The target is a fibronectin type-III domain-containing protein from Sphingobacterium, possibly just one domain of it: MPTPLSNCQVSINNDVIDLIWDADDQYSDNVYKINLVLLDPFNESHLRTSIASVSEGSCSVQFDWLKRKTTDFHVYVGIWDTLDGGFSNSIYCGVI

The starting binder is a nanobody, numbered sequentially along its chain: QVQLQESGGGLVQAGGSLRLSCAASGYTFSKSIMGWYRQAPGKEREFVAAINKKGRTIYADSVKGRFTISRDNAKNTVYLQMNSLKPEDTAVYYCAAGDLNYPNFWYWGQGTQVTVSS

Structure prediction before any mutation:
């Protein structure tokens, strides 16, 4: 089971979420991927897996429906070990 | 103990440039995300730019192509180069650094005023 990310920050521009993070250098292999969860106040979750390799340190993700959101979303990010199947605990990156 | 000190703010005409600096002390931020936020009168504080320990960057859409964040880990300092300034960029600019143990917790500077006249 991977250790959690060290830190993260999120920004939203229209329907694009920009993410930036730091992770332990041990997760430099491409088998380690970033998973993203958006959680609204009504506890609906929107999951995207493998949005980037952990070693990339940043990425942008497009959600067409984000242009029309009417509520805040809470952003969580975690590491997925695609070889062994283990997930890290997610960390909270902020609200959009 | 942890102190973030911004400098470089001031008054500038539209189209001009400013370079903000933020020196951190009492804590080594070479392993954390550092960033810039701004707050205009009557508005909520908004994100401007961030840079991680490996030098990756993200920007608010309103400043992409005009602002550049960078860091000098040897000086424990983060910079914001602001070009093509607009009156809408007028705000107090705050330096921020992420806590190494608590990713949702940020240390904040006192802020530096940037005023862009038309």
């Amino acid at each position: 089971m991977p250790t959690p990310l060290s830190n993260c920050q999120v920004s939203i521009n229209n329907d694009v979420i920009d993410l930036i993070w730091d992770a332990d250098d041990q997760y430099s292999d491409n088998v380690y991927k970033i998973n993203l969860v958006l959680l609204d106040p009504f506890n609906e979750s929107h999951l995207r897996t493998s949005i980037a390799s952990v070693s990339e340190g940043s990425c942008s993700v497009q959600f067409d429906w984000l242009k029309r959101k009417t509520t805040d979303f809470h952003v969580y990010v975690g590491i997925w070990d695609t070889l062994d199947g283990g997930f890290s605990n997610s960390i909270y990156c902020g609200v959009i | 103990q942890v102190q973030l000190q911004e400098s470089g703010g001031g008054l500038v005409q539209a189209g001009g440039s400013l370079r903000l600096s933020c020196a951190a002390s009492g804590y080594t931020f070479s392993k954390s995300i550092m960033g810039w936020y701004r707050q205009a009168p009557g508005k909520e504080r908004e994100f401007v730019a961030a840079i991680n320990k490996k030098g990756r960057t993200i920007y608010a859409d309103s400043v992409k192509g005009r602002f550049t964040i960078s860091r000098d880990n040897a000086k424990n300092t983060v910079y914001l180069q602001m070009n093509s300034l607009k009156p809408e960029d007028t705000a107090v600019y705050y330096c921020a650094a992420g806590d190494l143990n608590y990713p949702n917790f940020w240390y904040w500077g006192q802020g530096t005023q940037v005023t862009v006249s038309s």

The site lies mainly on the target's strands Ser6 to Asn13 and Asp18 to Asp22, with Ser55 to Ser58 alongside. The nanobody meets it with all three CDR loops and part of its framework. Every structure and binding effect here is computed; nothing has been measured. Replacements are always in the nanobody, and the residues they touch belong to the target.

We begin with N52I+K54N+Y59N+P103S. Asn52 rests on target Ile20 and hydrogen-bonds to the backbone of Trp21 and Gly57, Pro103 meets Ile91, and Lys54 and Tyr59 only graze the target. The mutant ranks far lower, and no reliable complex emerges. Isoleucine cannot make Asn52's side-chain hydrogen bonds, which is one possible cause.

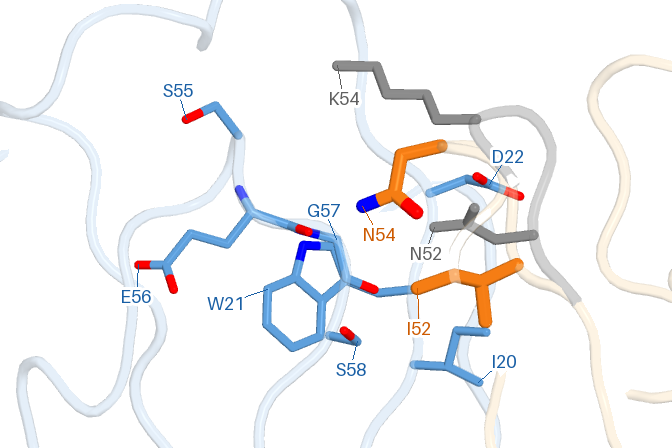
N52I and K54N overlaid on the earlier pose near Ile20, Trp21 and Gly57, with old side chains gray, new ones orange and target residues blue. Each close-up shows one of several predicted models, with close polar atoms joined by dashes; the description keeps to bonds found in a majority of the models.

In I33M+G98P, CDR1's Ile33 starts out against target Asn7, Ile20, Trp21 and Asp22, while Gly98 has no lasting partner. Predicted affinity rises, making this the working design. Met33 adds Cys8 and a hydrogen bond from its backbone to Asp22, and Pro98 reaches Asn7. Flexible methionine may fit across the strands better than branched isoleucine, though either replacement could be responsible.

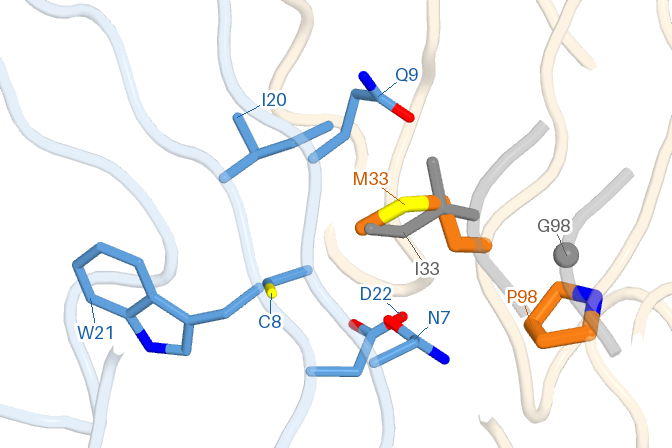
I33M and G98P beside target Asn7, Cys8, Ile20 and Asp22.

M33E+A50V+Y59F+P103V alters that methionine along with Ala50, which touches target Gln9, Tyr59, whose backbone bonds to Ser11, and Pro103, now against Ser6. The calculation strongly disfavors it and finds no dependable pose. A negative charge between target Ile20 and Asp22 is plausibly costly, but the other changes may contribute.

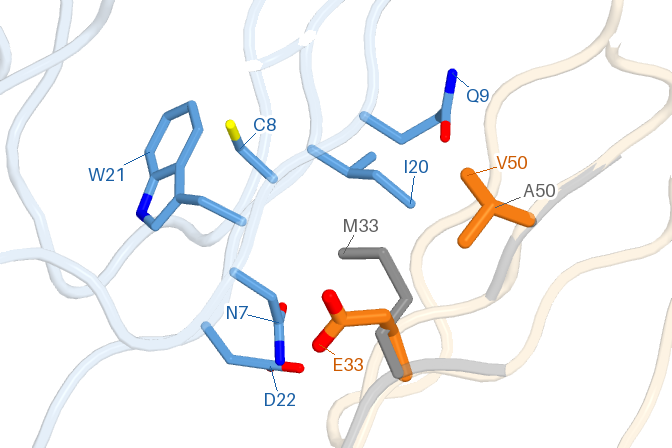
M33E and A50V superimposed on the earlier pose near target Gln9, Ile20 and Asp22.

With S32G+R56F+L100K+N104G, the main contacts at stake are those of Arg56, which bonds to the backbone of target Glu56 and lies against Gly57 and Ser58. Ser32 brushes Asn7 and Asp22; Leu100 and Asn104 have no steady partners. This mutant ranks higher and becomes the working design. Phe56 keeps only Ser58, and the other new residues touch lightly, so the contacts do not explain the gain.

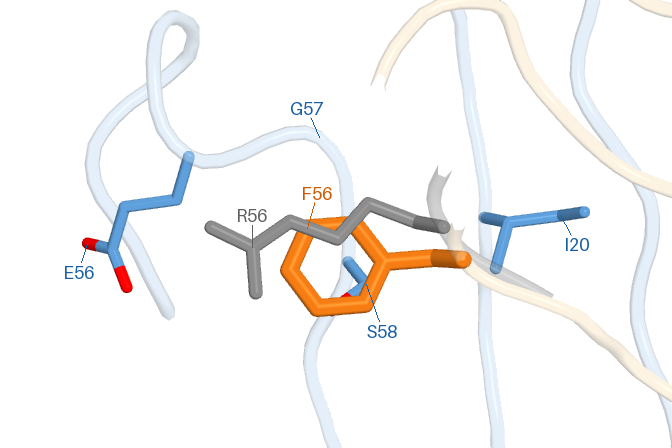
R56F beside target Glu56, Gly57 and Ser58.

K31T+M34T+W106A replaces two CDR1 residues without stable target contacts and a CDR3 tryptophan that skims Asn7, Cys8 and Gln9. Predicted affinity is higher, and all three are carried forward. None of the new residues engages the target, but the nanobody's Lys53 regains a salt bridge to Asp25 that lapsed in the previous step. The benefit may be indirect, through how the loops settle.

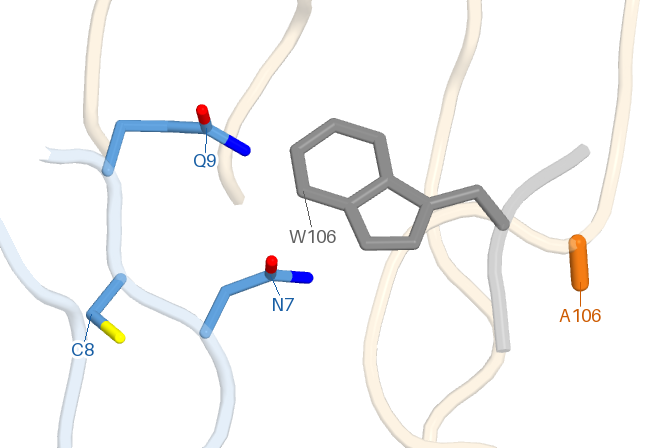
W106A near target Asn7, Cys8 and Gln9.

In A50V+Y59D, Ala50 sits just within reach of target Gln9 and Ile20, and Tyr59 holds its backbone bond to Ser11. Predicted affinity falls sharply. Val50 presses more closely on both neighbors, while Asp59 loses steady contact. Valine may crowd the interface, or the tyrosine ring may be needed to position its own backbone.

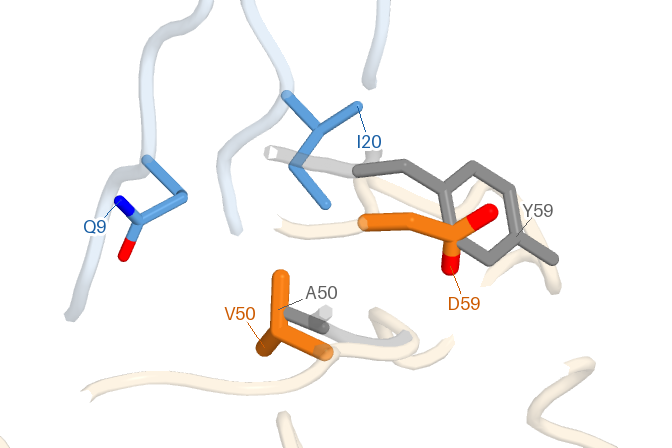
A50V and Y59D with target Gln9 and Ile20.

K54Q+P98T changes a lysine lying against target Glu56 and a proline now only grazing Asn7. The mutant ranks lower. Gln54 bonds to the backbone of Ser55 and Thr98 meets Asn7, but the nanobody's Asn52 slips off Ile20. Losing a positive charge near acidic Glu56 may outweigh the new contacts.

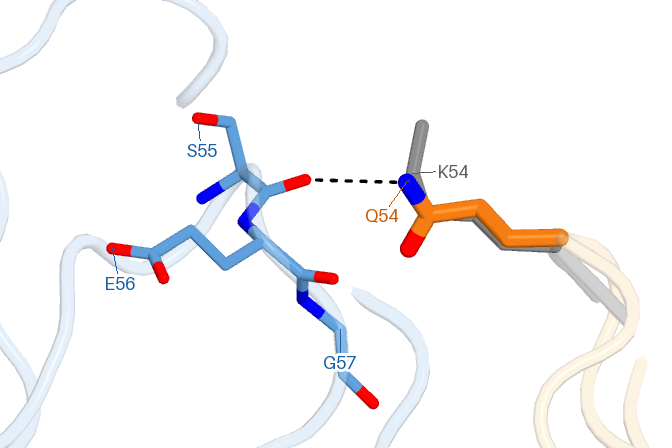
K54Q beside target Ser55, Glu56 and Gly57.

N52P+I58H+F105I involves Asn52's bonds to the target backbone, Phe105's light touch on Gln9, and Ile58, which spans Gln9 to Ser11 and Asp18 to Ile20. It ranks far lower, with no trustworthy placement. Proline cannot supply asparagine's hydrogen bonds, and a polar histidine ring probably fits poorly where isoleucine bridges the strands.

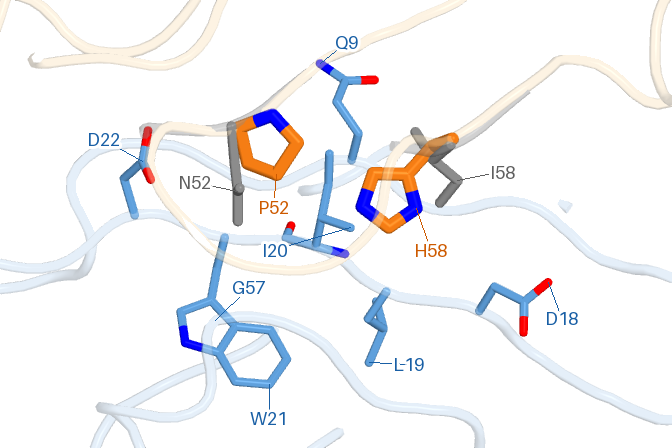
I58H and N52P laid over the earlier pose near target Gln9, Ile20, Trp21 and Gly57.

F56N+I58L+P98A also changes Ile58, together with Phe56 on target Ser58 and Pro98 near Asn7. Predicted affinity is about unchanged, and the working design stays. Leu58 keeps all of isoleucine's partners except Leu19, Asn56 touches Gly57 and Ser58, and Ala98 still grazes Asn7. A similarly sized aliphatic side chain seems to serve at 58.

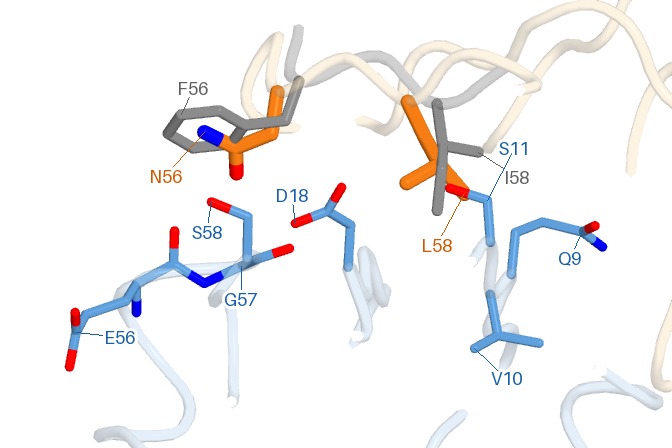
I58L and F56N among target Gln9, Ser11, Asp18 and Ser58.

N52H+Y59S replaces the asparagine bonded to target Trp21 and Gly57 and the tyrosine bonded to Ser11. The calculation disfavors this heavily. His52 keeps the Trp21 bond but not the Gly57 one, and Ser59 only brushes Ser11. The nanobody's Lys53 also loses its hold on Asp22 and Ala23, suggesting that CDR2 has shifted, perhaps to accommodate the larger ring.

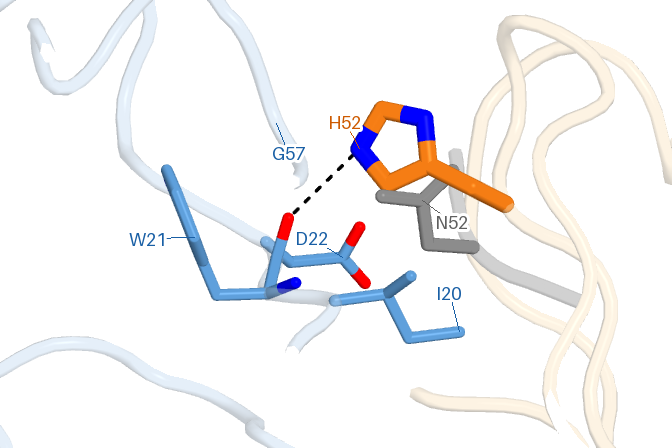
N52H beside target Ile20, Trp21, Asp22 and Gly57.

F56N+P98A revisits the contacts with target Ser58 and Asn7, this time leaving Ile58 alone. It ranks level with the working design, which is retained. Asn56 still meets Ser58 and Ala98 stays near Asn7. Neither ring appears essential, and comparison with F56N+I58L+P98A indicates that I58L itself is roughly neutral.

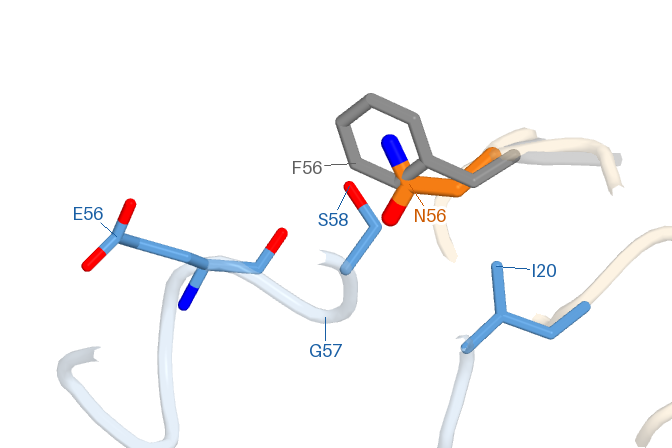
F56N near target Glu56, Gly57 and Ser58.

A50I+T57V+Y59R takes Ala50 and Thr57, both at the fringe of target Ile20, plus Tyr59 with its Ser11 bond. Predicted affinity is much lower. Ile50 leans on Gln9, Val57 stays marginal, Arg59 loses the bond, and the nanobody's Ile58 leaves Leu19. As with A50V+Y59D, crowding at 50 cannot be separated from loss of the tyrosine.

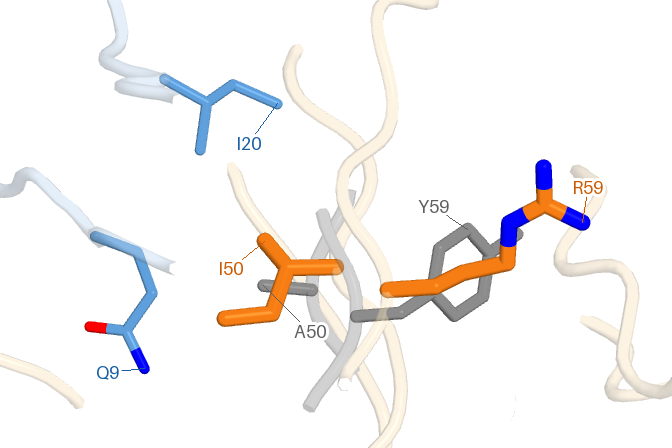
A50I and Y59R with target Gln9 and Ile20.

In T31D+P98G+G104Q, Thr31 has no steady partner, Pro98 skims target Asn7, and Gly104 bonds to Asn7 through its backbone. The ranking hardly moves, so nothing is adopted. Asp31 stays off the target, and Gly98 and Gln104 touch Asn7 lightly. Both the proline and that backbone bond look dispensable.

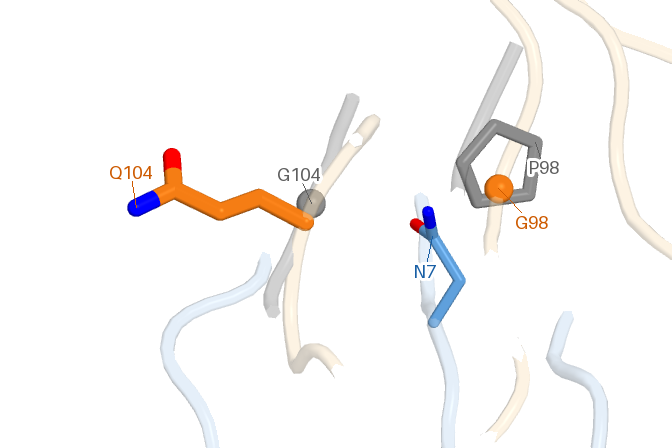
G104Q and P98G near target Asn7.

M33N+N52Q+K54S changes Met33, now spread over target Asn7, Gln9, Ile20 and Trp21, as well as backbone-bonding Asn52 and Lys54 beside Glu56. Predicted affinity falls steeply, and the model cannot settle on a pose. Asparagine offers less nonpolar surface at 33, and glutamine may be too long to reproduce the bonds at 52.

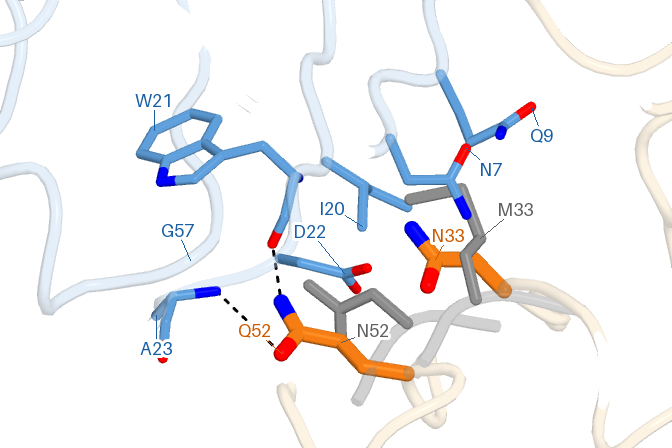
M33N and N52Q with target Asn7, Ile20, Trp21 and Gly57.

T57I+G104Y enlarges a threonine at the edge of target Ile20 and the glycine bonded to Asn7. The calculation has no real preference, and the working design stands. Ile57 remains peripheral, while Tyr104 lies against Ile91 and Tyr92 and bonds to the latter's backbone. Position 104 apparently has room for a ring, but the extra contact brings no net gain here.

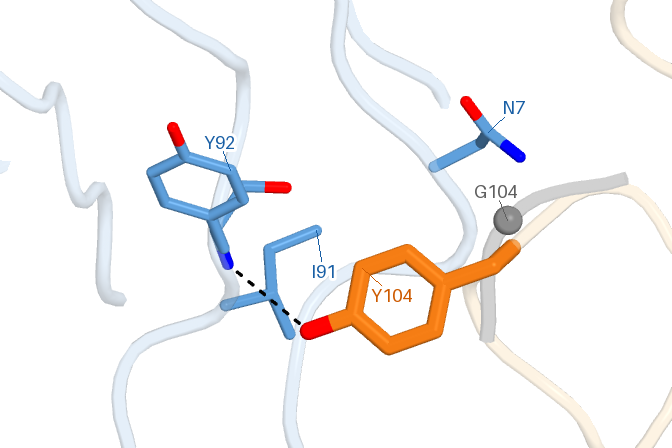
G104Y beside target Asn7, Ile91 and Tyr92.

I51W+I58Y swaps two isoleucines, one grazing target Ile20 and the other bridging the strands. This mutant ranks far lower and yields no credible complex. Tyrosine may be too bulky at 58, and because position 51 usually faces into a nanobody's core, tryptophan could distort CDR2.

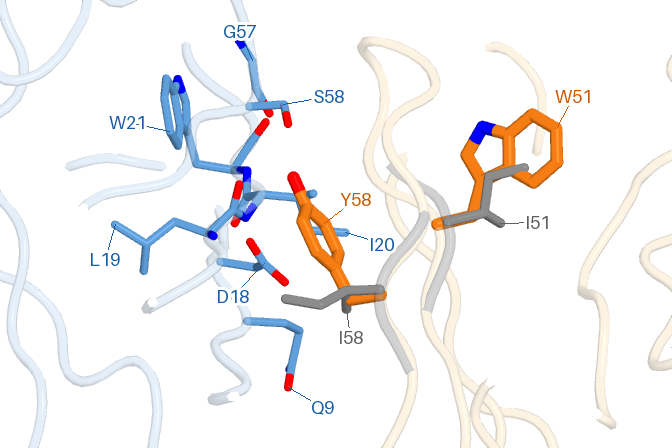
I58Y and I51W overlaid on the earlier pose near target Gln9, Asp18 and Ile20.

I58N+Y59S+G104Y replaces the bridging isoleucine and the residues bonded to target Ser11 and Asn7. Predicted affinity is far lower. Asn58 hydrogen-bonds to Ser11 and the backbone of Gln9 and Asp18, but gives up Val10 and Leu19; Ser59 and Tyr104 touch only lightly. Since G104Y was tolerated earlier, the CDR2 pair is the likelier cause: polar bonds may not repay the lost hydrophobic packing.

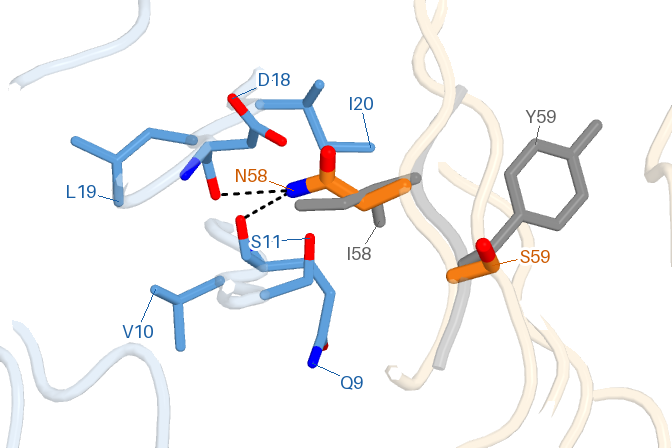
I58N and Y59S against target Gln9 to Ser11 and Asp18 to Ile20.

M33I+F56R restores two starting residues, replacing the methionine that spans the target's strands and the phenylalanine on Ser58. It is strongly disfavored by the calculation. Ile33 keeps Asn7, Ile20 and the Asp22 bond but misses Gln9 and Trp21, while Arg56 bonds to Ser58. Position 56 has tolerated asparagine, so suspicion falls on the lost methionine, although arginine may share the blame.

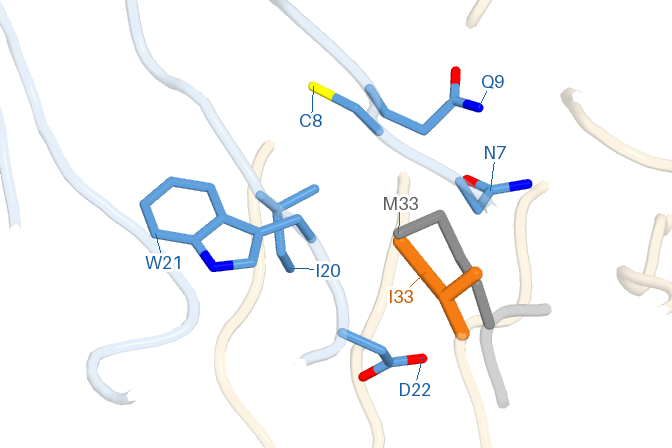
M33I among target Asn7, Gln9, Ile20 and Trp21.

G32R+M33Q changes the same methionine and the neighboring glycine, which brushes target Asp22. Predicted affinity falls a long way, with no convincing pose. Glutamine has roughly methionine's length but a polar tip, so reach alone may not suffice; arginine's bulk could also be at fault.

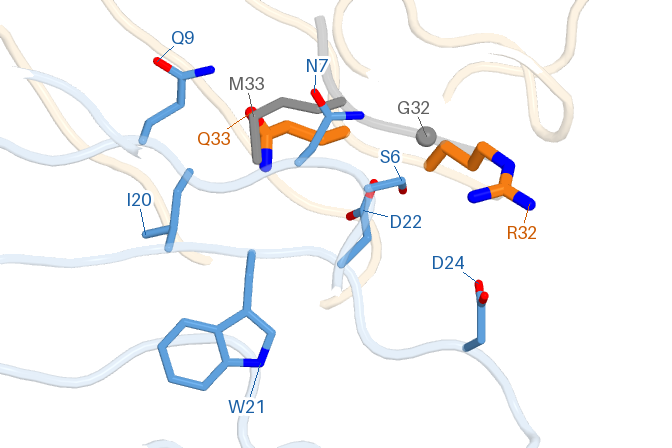
M33Q and G32R superimposed on the earlier pose near target Asn7, Ile20, Trp21 and Asp22.

The best design overall combines I33M+G98P, S32G+R56F+L100K+N104G and K31T+M34T+W106A. It ranks far higher than the start and has a confidently predicted interface: QVQLQESGGGLVQAGGSLRLSCAASGYTFSTGMTGWYRQAPGKEREFVAAINKKGFTIYADSVKGRFTISRDNAKNTVYLQMNSLKPEDTAVYYCAAPDKNYPGFAYWGQGTQVTVSS

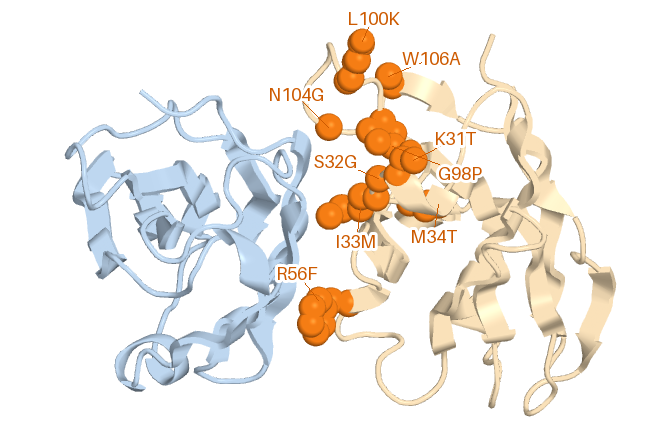
The final complex, target pale blue and nanobody pale orange, with side chains that differ from the start as orange spheres.

The predictions favor a binder that covers target Ile20 and the adjoining strand around Gln9 with well-fitted nonpolar side chains: methionine at 33, and isoleucine or leucine at 58. Next to these, they favor a compact hydrogen-bonding asparagine at 52 for the backbone of Trp21 and Gly57. The best design also keeps Tyr59, whose backbone bonds to Ser11, a small Ala50, and Lys53, Lys54 and Lys64 facing the target's acidic Asp25, Glu56 and Asp18.

Positions 31, 56, 57, 98 and 104 accept some variety, though enlarging 57 and 104 brings no predicted benefit. The changes to avoid are polar or charged residues at 33, polar or aromatic ones at 58, extra bulk at 50, and loss of Asn52 or Tyr59. Each was tried only alongside other replacements, so these are patterns in the predictions, with the individual costs still unresolved.